# Engineering a minibinder against an LprI-like protein

The surface covered by the binder had two parts: an extended, largely hydrophobic segment near the target's N-terminus, and a helical face that mixed charged, polar and nonpolar side chains. The target was a lysozyme inhibitor LprI-like N-terminal domain-containing protein from Gammaproteobacteria, and the design was a 93-residue minibinder.

Target sequence: MAPRALLLFTIFVSISVNAEEASGIDCTKAFSTPDVEQCIAIELDKTETSLNQAYQGLVKQLTQADTAQDNYTEYRKKLLIAQRAWIKFREADCDTQYAMHKSGTIRNSIYLSCKKERAEQRIKELNNYAPY

Starting binder sequence: SERELLRAAIDAVVEQVEAAYDGVEVERGDDEAVFEYDGFRVRVAVRRADDELQFRISDFEEDDLFEVEQLIRIFMPGVRAALAERRERLRRQ

Co-folded model of the target and the binder:
């Protein structure tokens, strides 16, 4: 038996049981800076879910046995590298936009909107990878 | 009860993962679930520690770390929504 047993990993994530959920803001009526920011954050969370669905949908399309014509294993590896690079790009890009807006009142909204808009664009790009 | 809370959290995890990963295989327990998809396998277990739920995500290989991070991002909003819904339901008693 080779001593090459797989190294298995563990991570922990926690969430508060008793945290008050943010109030049920009607986003068609949001006026204050904190309320507008919260509404953008809600939309970002929805867009992030859609982004992950688009990414995983493409991974599923590429989950096939390799053939003489198509190395699906290599395609999935390339896609992973691209997605990781894109995540790092968005973080840096939106952090730059945050830093350049020195007014404190809309700064977080600009950051969140940047992340959301980048994710929306990435969803379109991921959908266009799919071959016919 | 604590058992019901943990079950609600796991049910939320499974719901979100099944919605995001078409054809994922799920082995569900009362406080954990195992997901398997195209060679990717991961265990998600939950326990209560004081005022927090702690999720232990385990049994994955280093090469799968990115996928695990995406999995957490996918299911965590559903867990938050499920906890909020449960809290509201208990207030209406």
């Amino acid at each position: 038996m080779a001593p090459r047993a797989l190294l298995l990993f563990t991570i922990f994530v926690s969430i508060s049981v008793n945290a008050e959920e943010a109030s049920g803001i009607d986003c068609t009526k949001a006026f204050s800076t904190p309320d507008v920011e919260q509404c953008i954050a809600i939309e970002l969370d929805k867009t992030e879910t859609s982004l992950n669905q688009a990414y995983q949908g493409l991974v599923k399309q590429l989950t096939q046995a390799d053939t003489a014509q198509d190395n699906y294993t290599e395609y999935r590896k390339k896609l992973l590298i691209a997605q990781r690079a894109w995540i790092k790009f968005r973080e840096a890009d939106c952090d730059t936009q945050y830093a350049m807006h020195k007014s404190g009142t809309i700064r977080n909204s600009i950051y969140l909107s940047c992340k959301k808009e980048r994710a929306e664009q990435r969803i379109k790009e991921l959908n266009n990878y799919a071959p016919y | 009860s604590e058992r019901e809370l943990l079950r609600a959290a796991i049910d939320a995890v499974v719901e979100q993962v099944e919605a995001a990963y078409d054809g994922v295989e799920v082995e569900r327990g009362d406080d954990e679930a195992v997901f398997e998809y195209d060679g990717f396998r991961v265990r998600v277990a939950v326990r209560r520690a004081d005022d927090e739920l702690q999720f232990r995500i385990s049994d994955f290989e280093e090469d799968d770390l990115f996928e695990v991070e995406q999995l957490i991002r996918i299911f965590m909003p559903g867990v938050r929504a499920a906890l909020a819904e449960r809290r509201e339901r208990l207030r209406r008693q």

All structures were predicted, and each effect came from comparing computed interfaces, with nothing measured. Every mutant was made from, and judged against, the best design so far, called the reference. All mutations were in the binder.

## The binder's loops and strand edge

Asp51Glu, in a loop, left the predicted stability of the complex about the same. It lengthened an acidic side chain without altering its charge. Neither the starting design nor this mutant could be placed reliably on the target, so their contacts could not be compared.

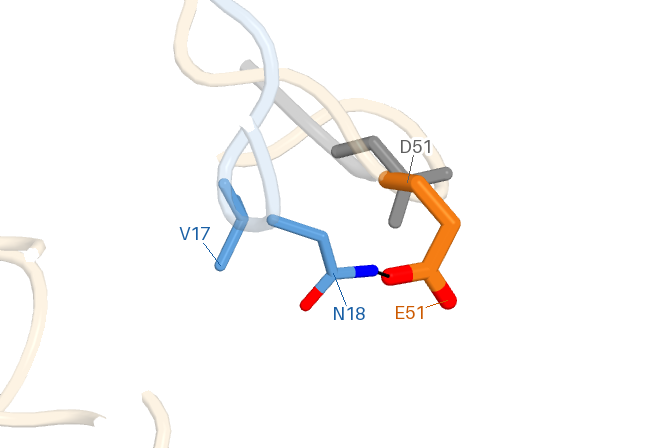
Asp51Glu, with the old side chain in gray, the new one in orange, and target residues Val17 and Asn18 in blue. Dashes in these pictures mark polar contacts in a single prediction; a bond that most other predictions lack is treated as absent in the text.

Asp59Phe, in the fourth strand, was predicted to be neutral. An aromatic ring in place of a carboxylate offered more surface for hydrophobic burial, but the binder's position remained uncertain.

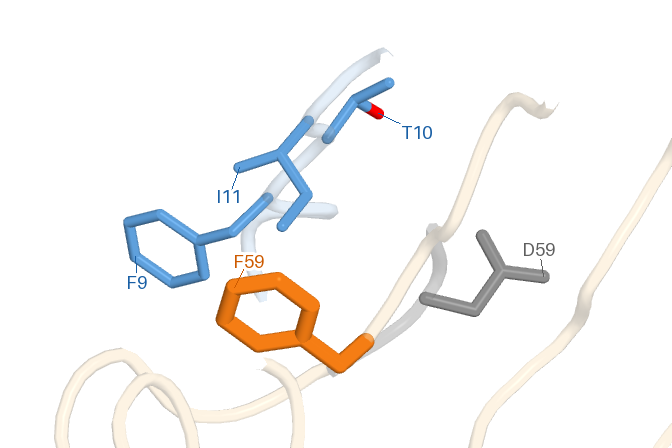
Asp59Phe beside target Phe9, Thr10 and Ile11, with the old binder overlaid on the new pose.

The loop mutation Asp38Glu made no appreciable difference to the prediction. The acid gained one methylene group, and the binder still had no dependable placement.

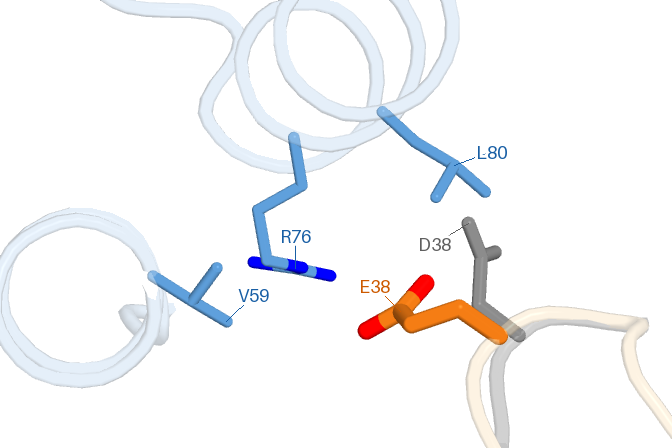
Asp38Glu beside target Val59, Arg76 and Leu80, with the old binder overlaid on the new pose.

Tyr37Ile in the second strand, combined with Asp63Gly in a loop, was predicted neither to stabilize nor to destabilize the complex. Isoleucine generally suits strands and glycine loosens loops, but the pair produced no well-defined binding mode.

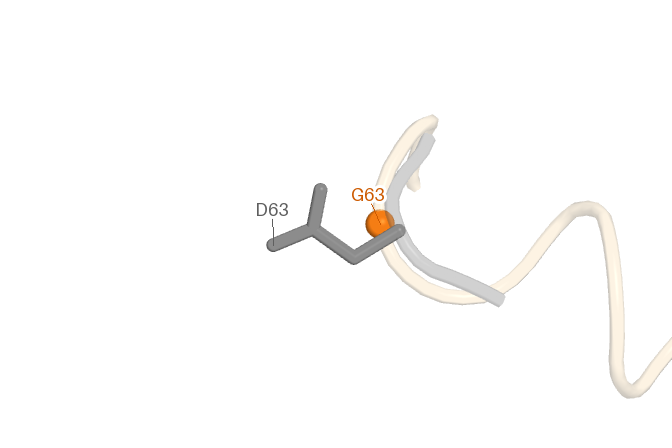
Asp63Gly, with no target residue near enough to be drawn.

With Leu5Met, in the first helix, predicted stability stayed level. A branched hydrophobic side chain became a more flexible one, and how the proteins met was still unresolved.

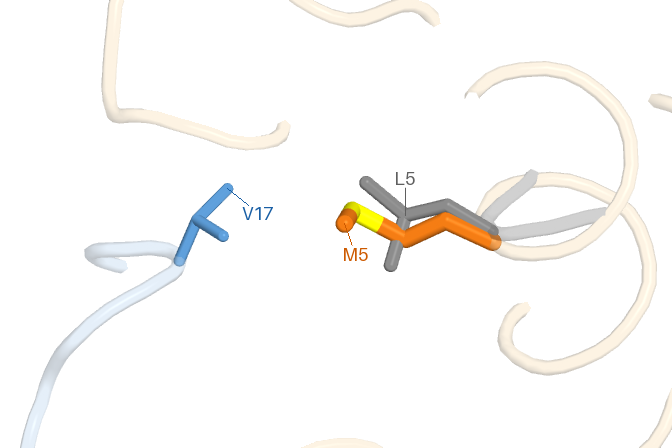
Leu5Met beside target Val17, with the old binder overlaid on the new pose.

Glu62Met, in the loop after the fourth strand, had essentially no computed effect. Removing this charge did not settle the binder's position, and the starting design remained the reference.

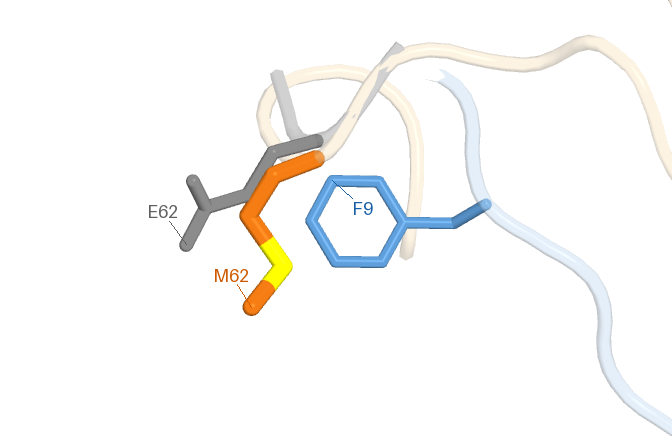
Glu62Met beside target Phe9, with the old binder overlaid on the new pose.

## Loops facing the target's basic residues

Asp64Glu, in the loop before the second helix, was predicted to stabilize the complex. The binder now took up a credible position, with its Glu64 just grazing target Arg84. The longer side chain may have brought its negative charge closer to the arginine, although so marginal a contact hardly explained the gain alone. This mutant became the reference.

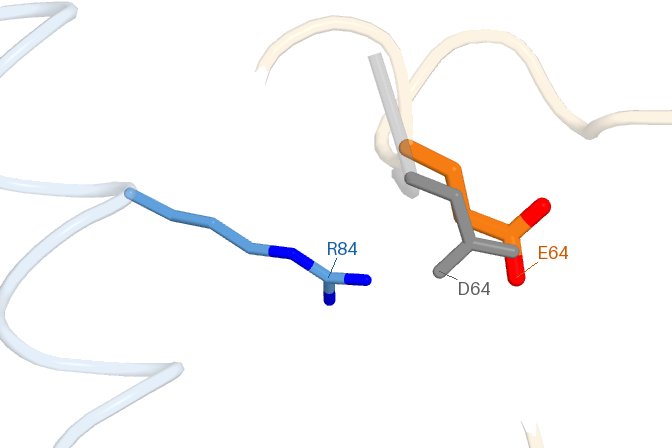
Asp64Glu beside target Arg84, with the old binder overlaid on the new pose.

Asp38Glu, repeated on the new reference, was predicted to stabilize the complex and was carried forward. Both acids formed a salt bridge with target Arg76, while elsewhere binder Arg73 gained a hydrogen bond to target Thr49. The extra reach perhaps let the binder shift while preserving the bridge. The same mutation had been neutral earlier, which suggested that its benefit depended on an already settled binding mode.

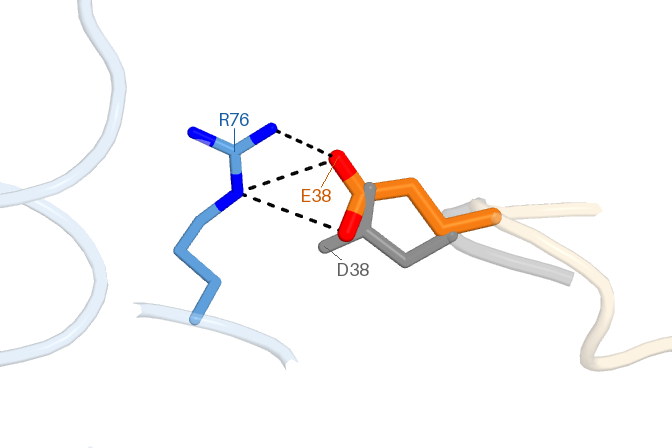
Asp38Glu beside target Arg76.

Asp22Phe, in another loop, left predicted stability much as it was. The aspartate had only brushed target Lys60 and Thr63, whereas the phenylalanine rested against both and made a backbone hydrogen bond to target Gln56. Other gains included a salt bridge from binder Glu64 to target Arg84. Among the losses were the hydrogen bond from binder Tyr21 to target Gln56 and the contact of binder Phe66 with target Tyr55. These changes apparently cancelled, and the mutation was not kept.

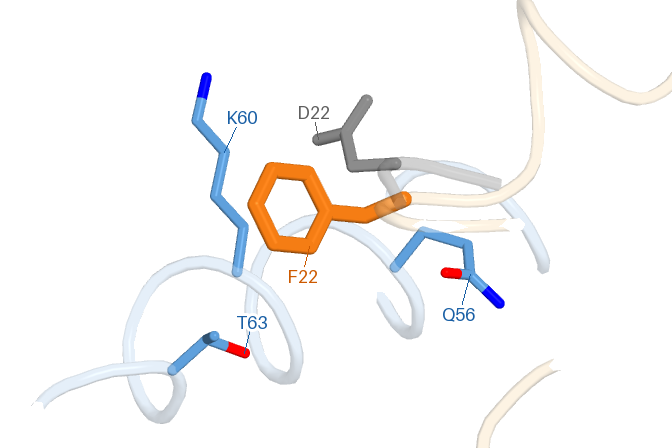
Asp22Phe beside target Gln56, Lys60 and Thr63, with the old binder overlaid on the new pose.

## The second helix and the surrounding interface

Met76Thr, in the second helix, was predicted to destabilize the complex. Methionine had lain across Val13 and Ile15 of the target's strand, but the shorter, more polar threonine reached only Ile15. Other binder residues picked up contacts with target Ile15 and Val17, while contacts with Tyr55, Gln56 and Leu80 on the target's helices disappeared. A long nonpolar side chain seemed better able to cover this hydrophobic strand, and methionine was retained.

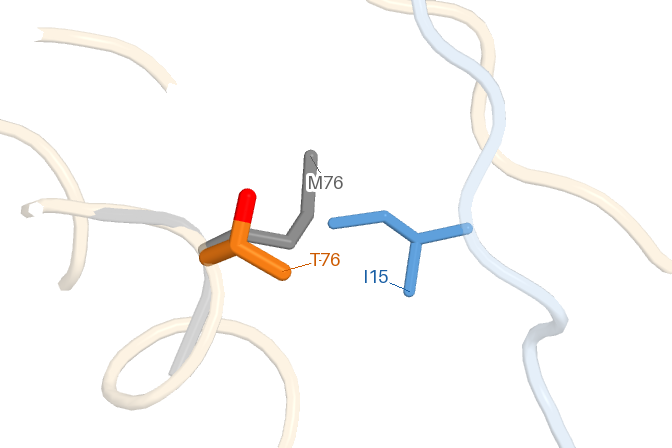
Met76Thr beside target Ile15, with the old binder overlaid on the new pose.

Arg48Lys in the third strand and Phe66Trp in the second helix were together predicted to stabilize the complex greatly. Binder residue 48 made only glancing contact with target Val17, before and after. At binder position 66, phenylalanine had packed against target Tyr55, Leu80, Gln83 and Ile87. Tryptophan instead lay against target Leu51, Asn52, Tyr55 and Ile87 and formed a hydrogen bond with target Glu48. Its indole offers both a broad ring and an NH donor, a plausible match for a nonpolar patch bordered by an acid.

Elsewhere, binder Asp22 and Glu64 gained salt bridges to target Lys60 and Arg84, respectively, and binder Tyr21 moved its hydrogen bond from target Gln56 to Asn52. Binder Glu67 lost its contact with target Leu80, and binder Gln70 its hydrogen bond to target Asn52. The larger local change was at the tryptophan, but neither mutation was tested alone, so the gain belonged to the pair. Both entered the reference.

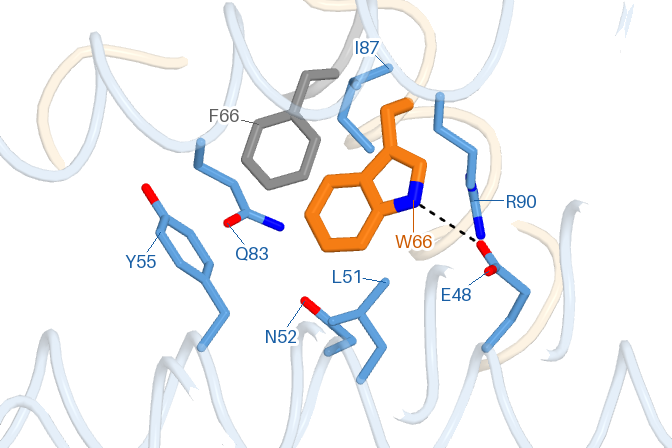
Phe66Trp among target Glu48, Leu51, Asn52, Tyr55, Gln83, Ile87 and Arg90.

Ile72Val, in the same helix, had little effect on the prediction. Isoleucine had touched target Ile11 and Val13, and valine, one carbon smaller, kept only Val13. Binder Phe60 also lost contact with target Ile11. This modest loss of packing appeared tolerable but offered no advantage, so the reference stood.

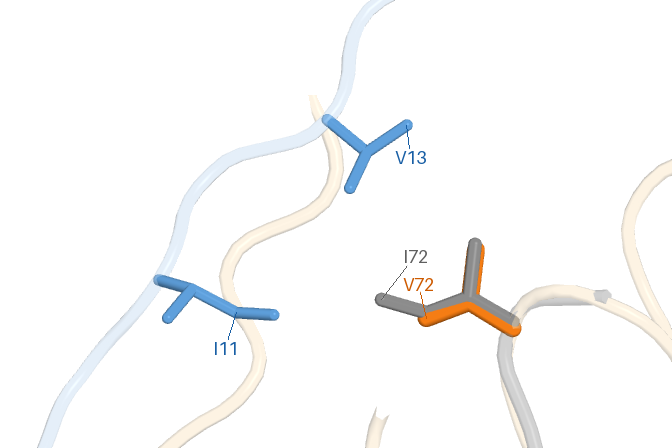
Ile72Val beside target Ile11 and Val13.

Asp22Phe, retried in the tryptophan-containing background, was again predicted to be neutral. This time it gave up a salt bridge with target Lys60 for packing against target Lys60 and Thr63. Lysine has a charged tip and a hydrocarbon stem, and engaging either seemed about equally useful here. The aspartate stayed.

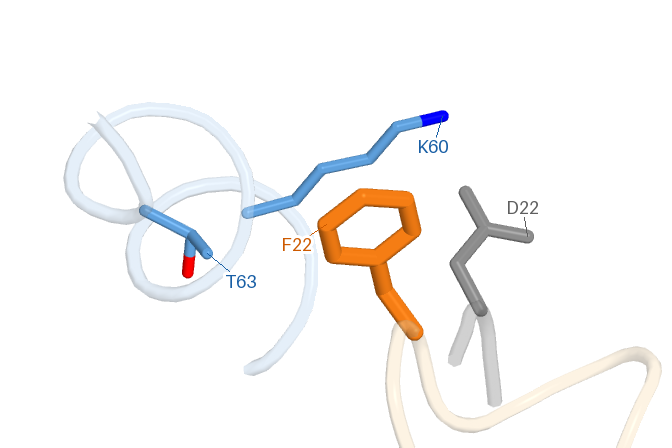
Asp22Phe beside target Lys60 and Thr63.

Arg87Ile, toward the far end of the second helix, was predicted to destabilize the complex severely. Arginine had hydrogen-bonded to the backbone of target Val17 and Ala19 and leaned against target Asn18. Isoleucine, whose side chain has no donor, merely packed against target Val17. Binder Leu5, Glu52 and Ile57 also lost packing along the target's N-terminal segment, although binder Phe55 gained some. The arginine probably secured the loop following the target's strand through its exposed carbonyls, and it was retained.

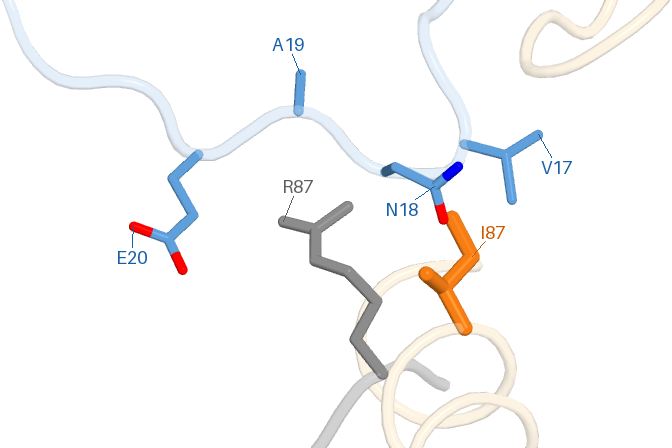
Arg87Ile beside target Val17, Asn18, Ala19 and Glu20.

## Across the target's strand and helical face

Tyr21Asn in a loop, paired with Phe60Tyr in the fourth strand, gave a large predicted destabilization. Binder Tyr21 had hydrogen-bonded to target Asn52 and rested against target Gln56, whereas the shorter asparagine made no persistent contact. At binder position 60, either ring packed against target Phe9, Thr10 and Ile11, and the backbone hydrogen bond with target Phe9 survived. Elsewhere, binder Val68 and Arg73 lost some packing while binder Val79 and Leu83 gained some. Losing the loop tyrosine was a plausible cause, but a cost from the new hydroxyl near hydrophobic residues could not be excluded. Neither mutation was kept.

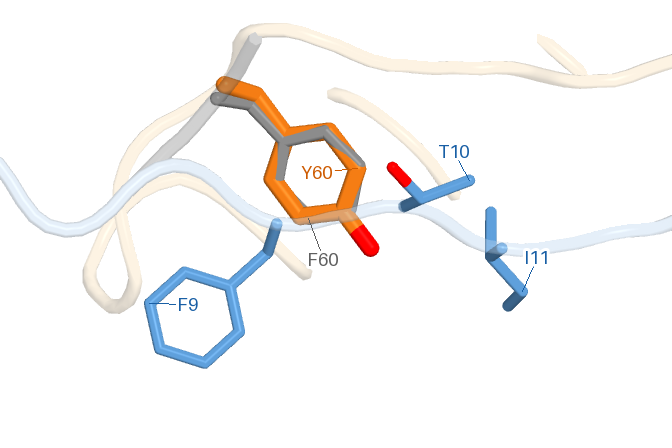
Phe60Tyr beside target Phe9, Thr10 and Ile11.

Ile74Thr, in the second helix, left the modelled complex about as stable as before. Both side chains only skimmed target Asn52, which probably explained the indifference to polarity. An added contact between binder Phe55 and target Ile15 brought no evident benefit, and the reference was unchanged.

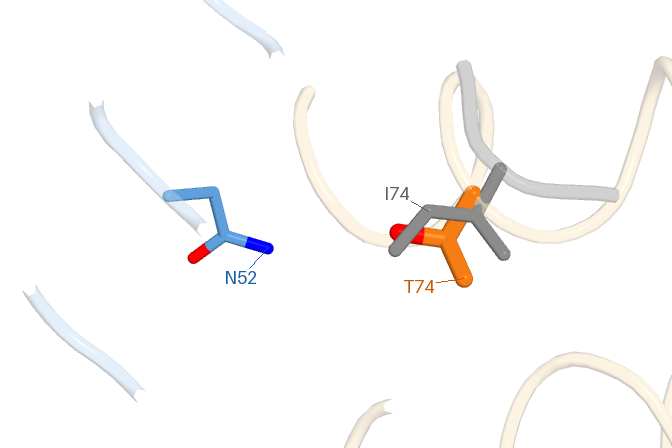
Ile74Thr beside target Asn52.

Trp66Gln was predicted to destabilize the complex strongly. The tryptophan had linked the second helix to target Glu48, Leu51, Asn52, Tyr55 and Ile87, and with glutamine the binder could no longer be positioned reliably. Glutamine can donate hydrogen bonds but lacks a broad nonpolar surface, so aromatic packing was probably central here. This comparison established the position's importance in the predictions, though not how much tryptophan had added over phenylalanine. The tryptophan stayed.

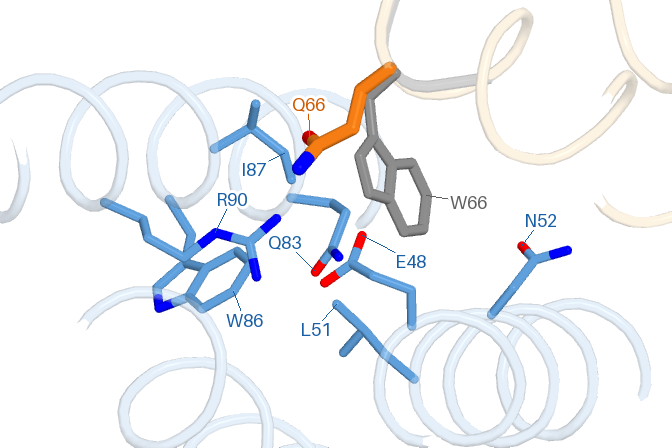
Trp66Gln overlaid on the earlier design's pose, among target Glu48, Leu51, Asn52, Gln83, Trp86, Ile87 and Arg90.

Glu64Asp, which restored the original loop residue, was predicted to destabilize the complex and was not adopted. Both acids formed a salt bridge with target Arg84. With the shorter one, however, binder Glu61, Trp66 and Val68 lost their contacts with target Leu6, Tyr55 and Ile11, respectively. Glutamate's length may have allowed the bridge to form without drawing its neighbours out of place, consistent with the earlier gain from the opposite mutation.

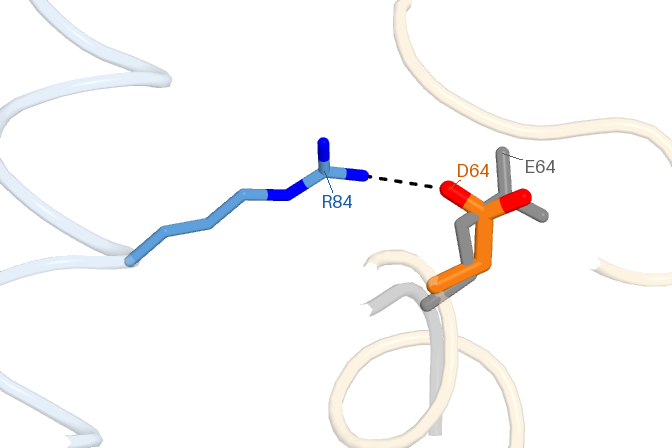
Glu64Asp beside target Arg84.

## The whole interface

The best design carried Asp38Glu, Arg48Lys, Asp64Glu and Phe66Trp. It was predicted to form a far more stable complex than the starting design, with a well-defined interface.

Final binder sequence: SERELLRAAIDAVVEQVEAAYDGVEVERGDDEAVFEYEGFRVRVAVRKADDELQFRISDFEEDELWEVEQLIRIFMPGVRAALAERRERLRRQ

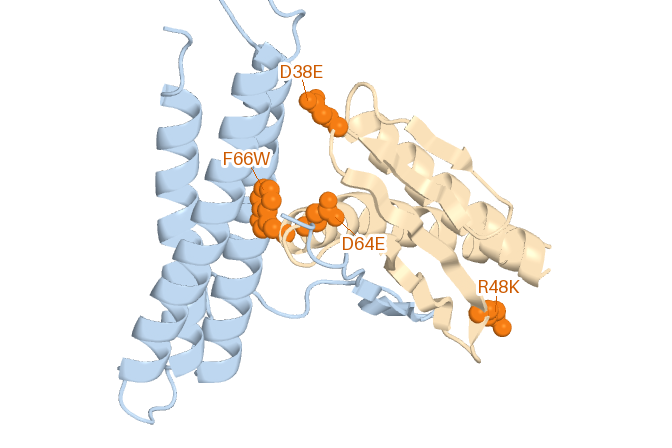
The final complex, with the target in pale blue, the binder in pale orange, and side chains that differ from the start as orange spheres.

Along the target's N-terminal segment, the predictions favored strand pairing with a hydrophobic cover. The binder's fourth strand made backbone hydrogen bonds to target Phe9, Ile11, Val13 and Ile15, while binder Val68, Ile72, Met76 and Leu83 covered nonpolar side chains of that segment. A long hydrophobic residue was preferred at binder position 76, and at 87 an arginine able to bond to the target's backbone.

On the helical face, the predictions favored a large aromatic residue at binder position 66, where tryptophan combined packing with a hydrogen bond to target Glu48. Glutamate was preferred to aspartate at binder positions 38 and 64, opposite target Arg76 and Arg84, even though either acid could form the salt bridge. Binder positions 22, 72 and 74 tolerated the substitutions tried. The changes to avoid in the binder were a shorter acid at 64, loss of the ring at 66, a small polar residue at 76, a nonpolar residue at 87, and the combination of Tyr21Asn with Phe60Tyr.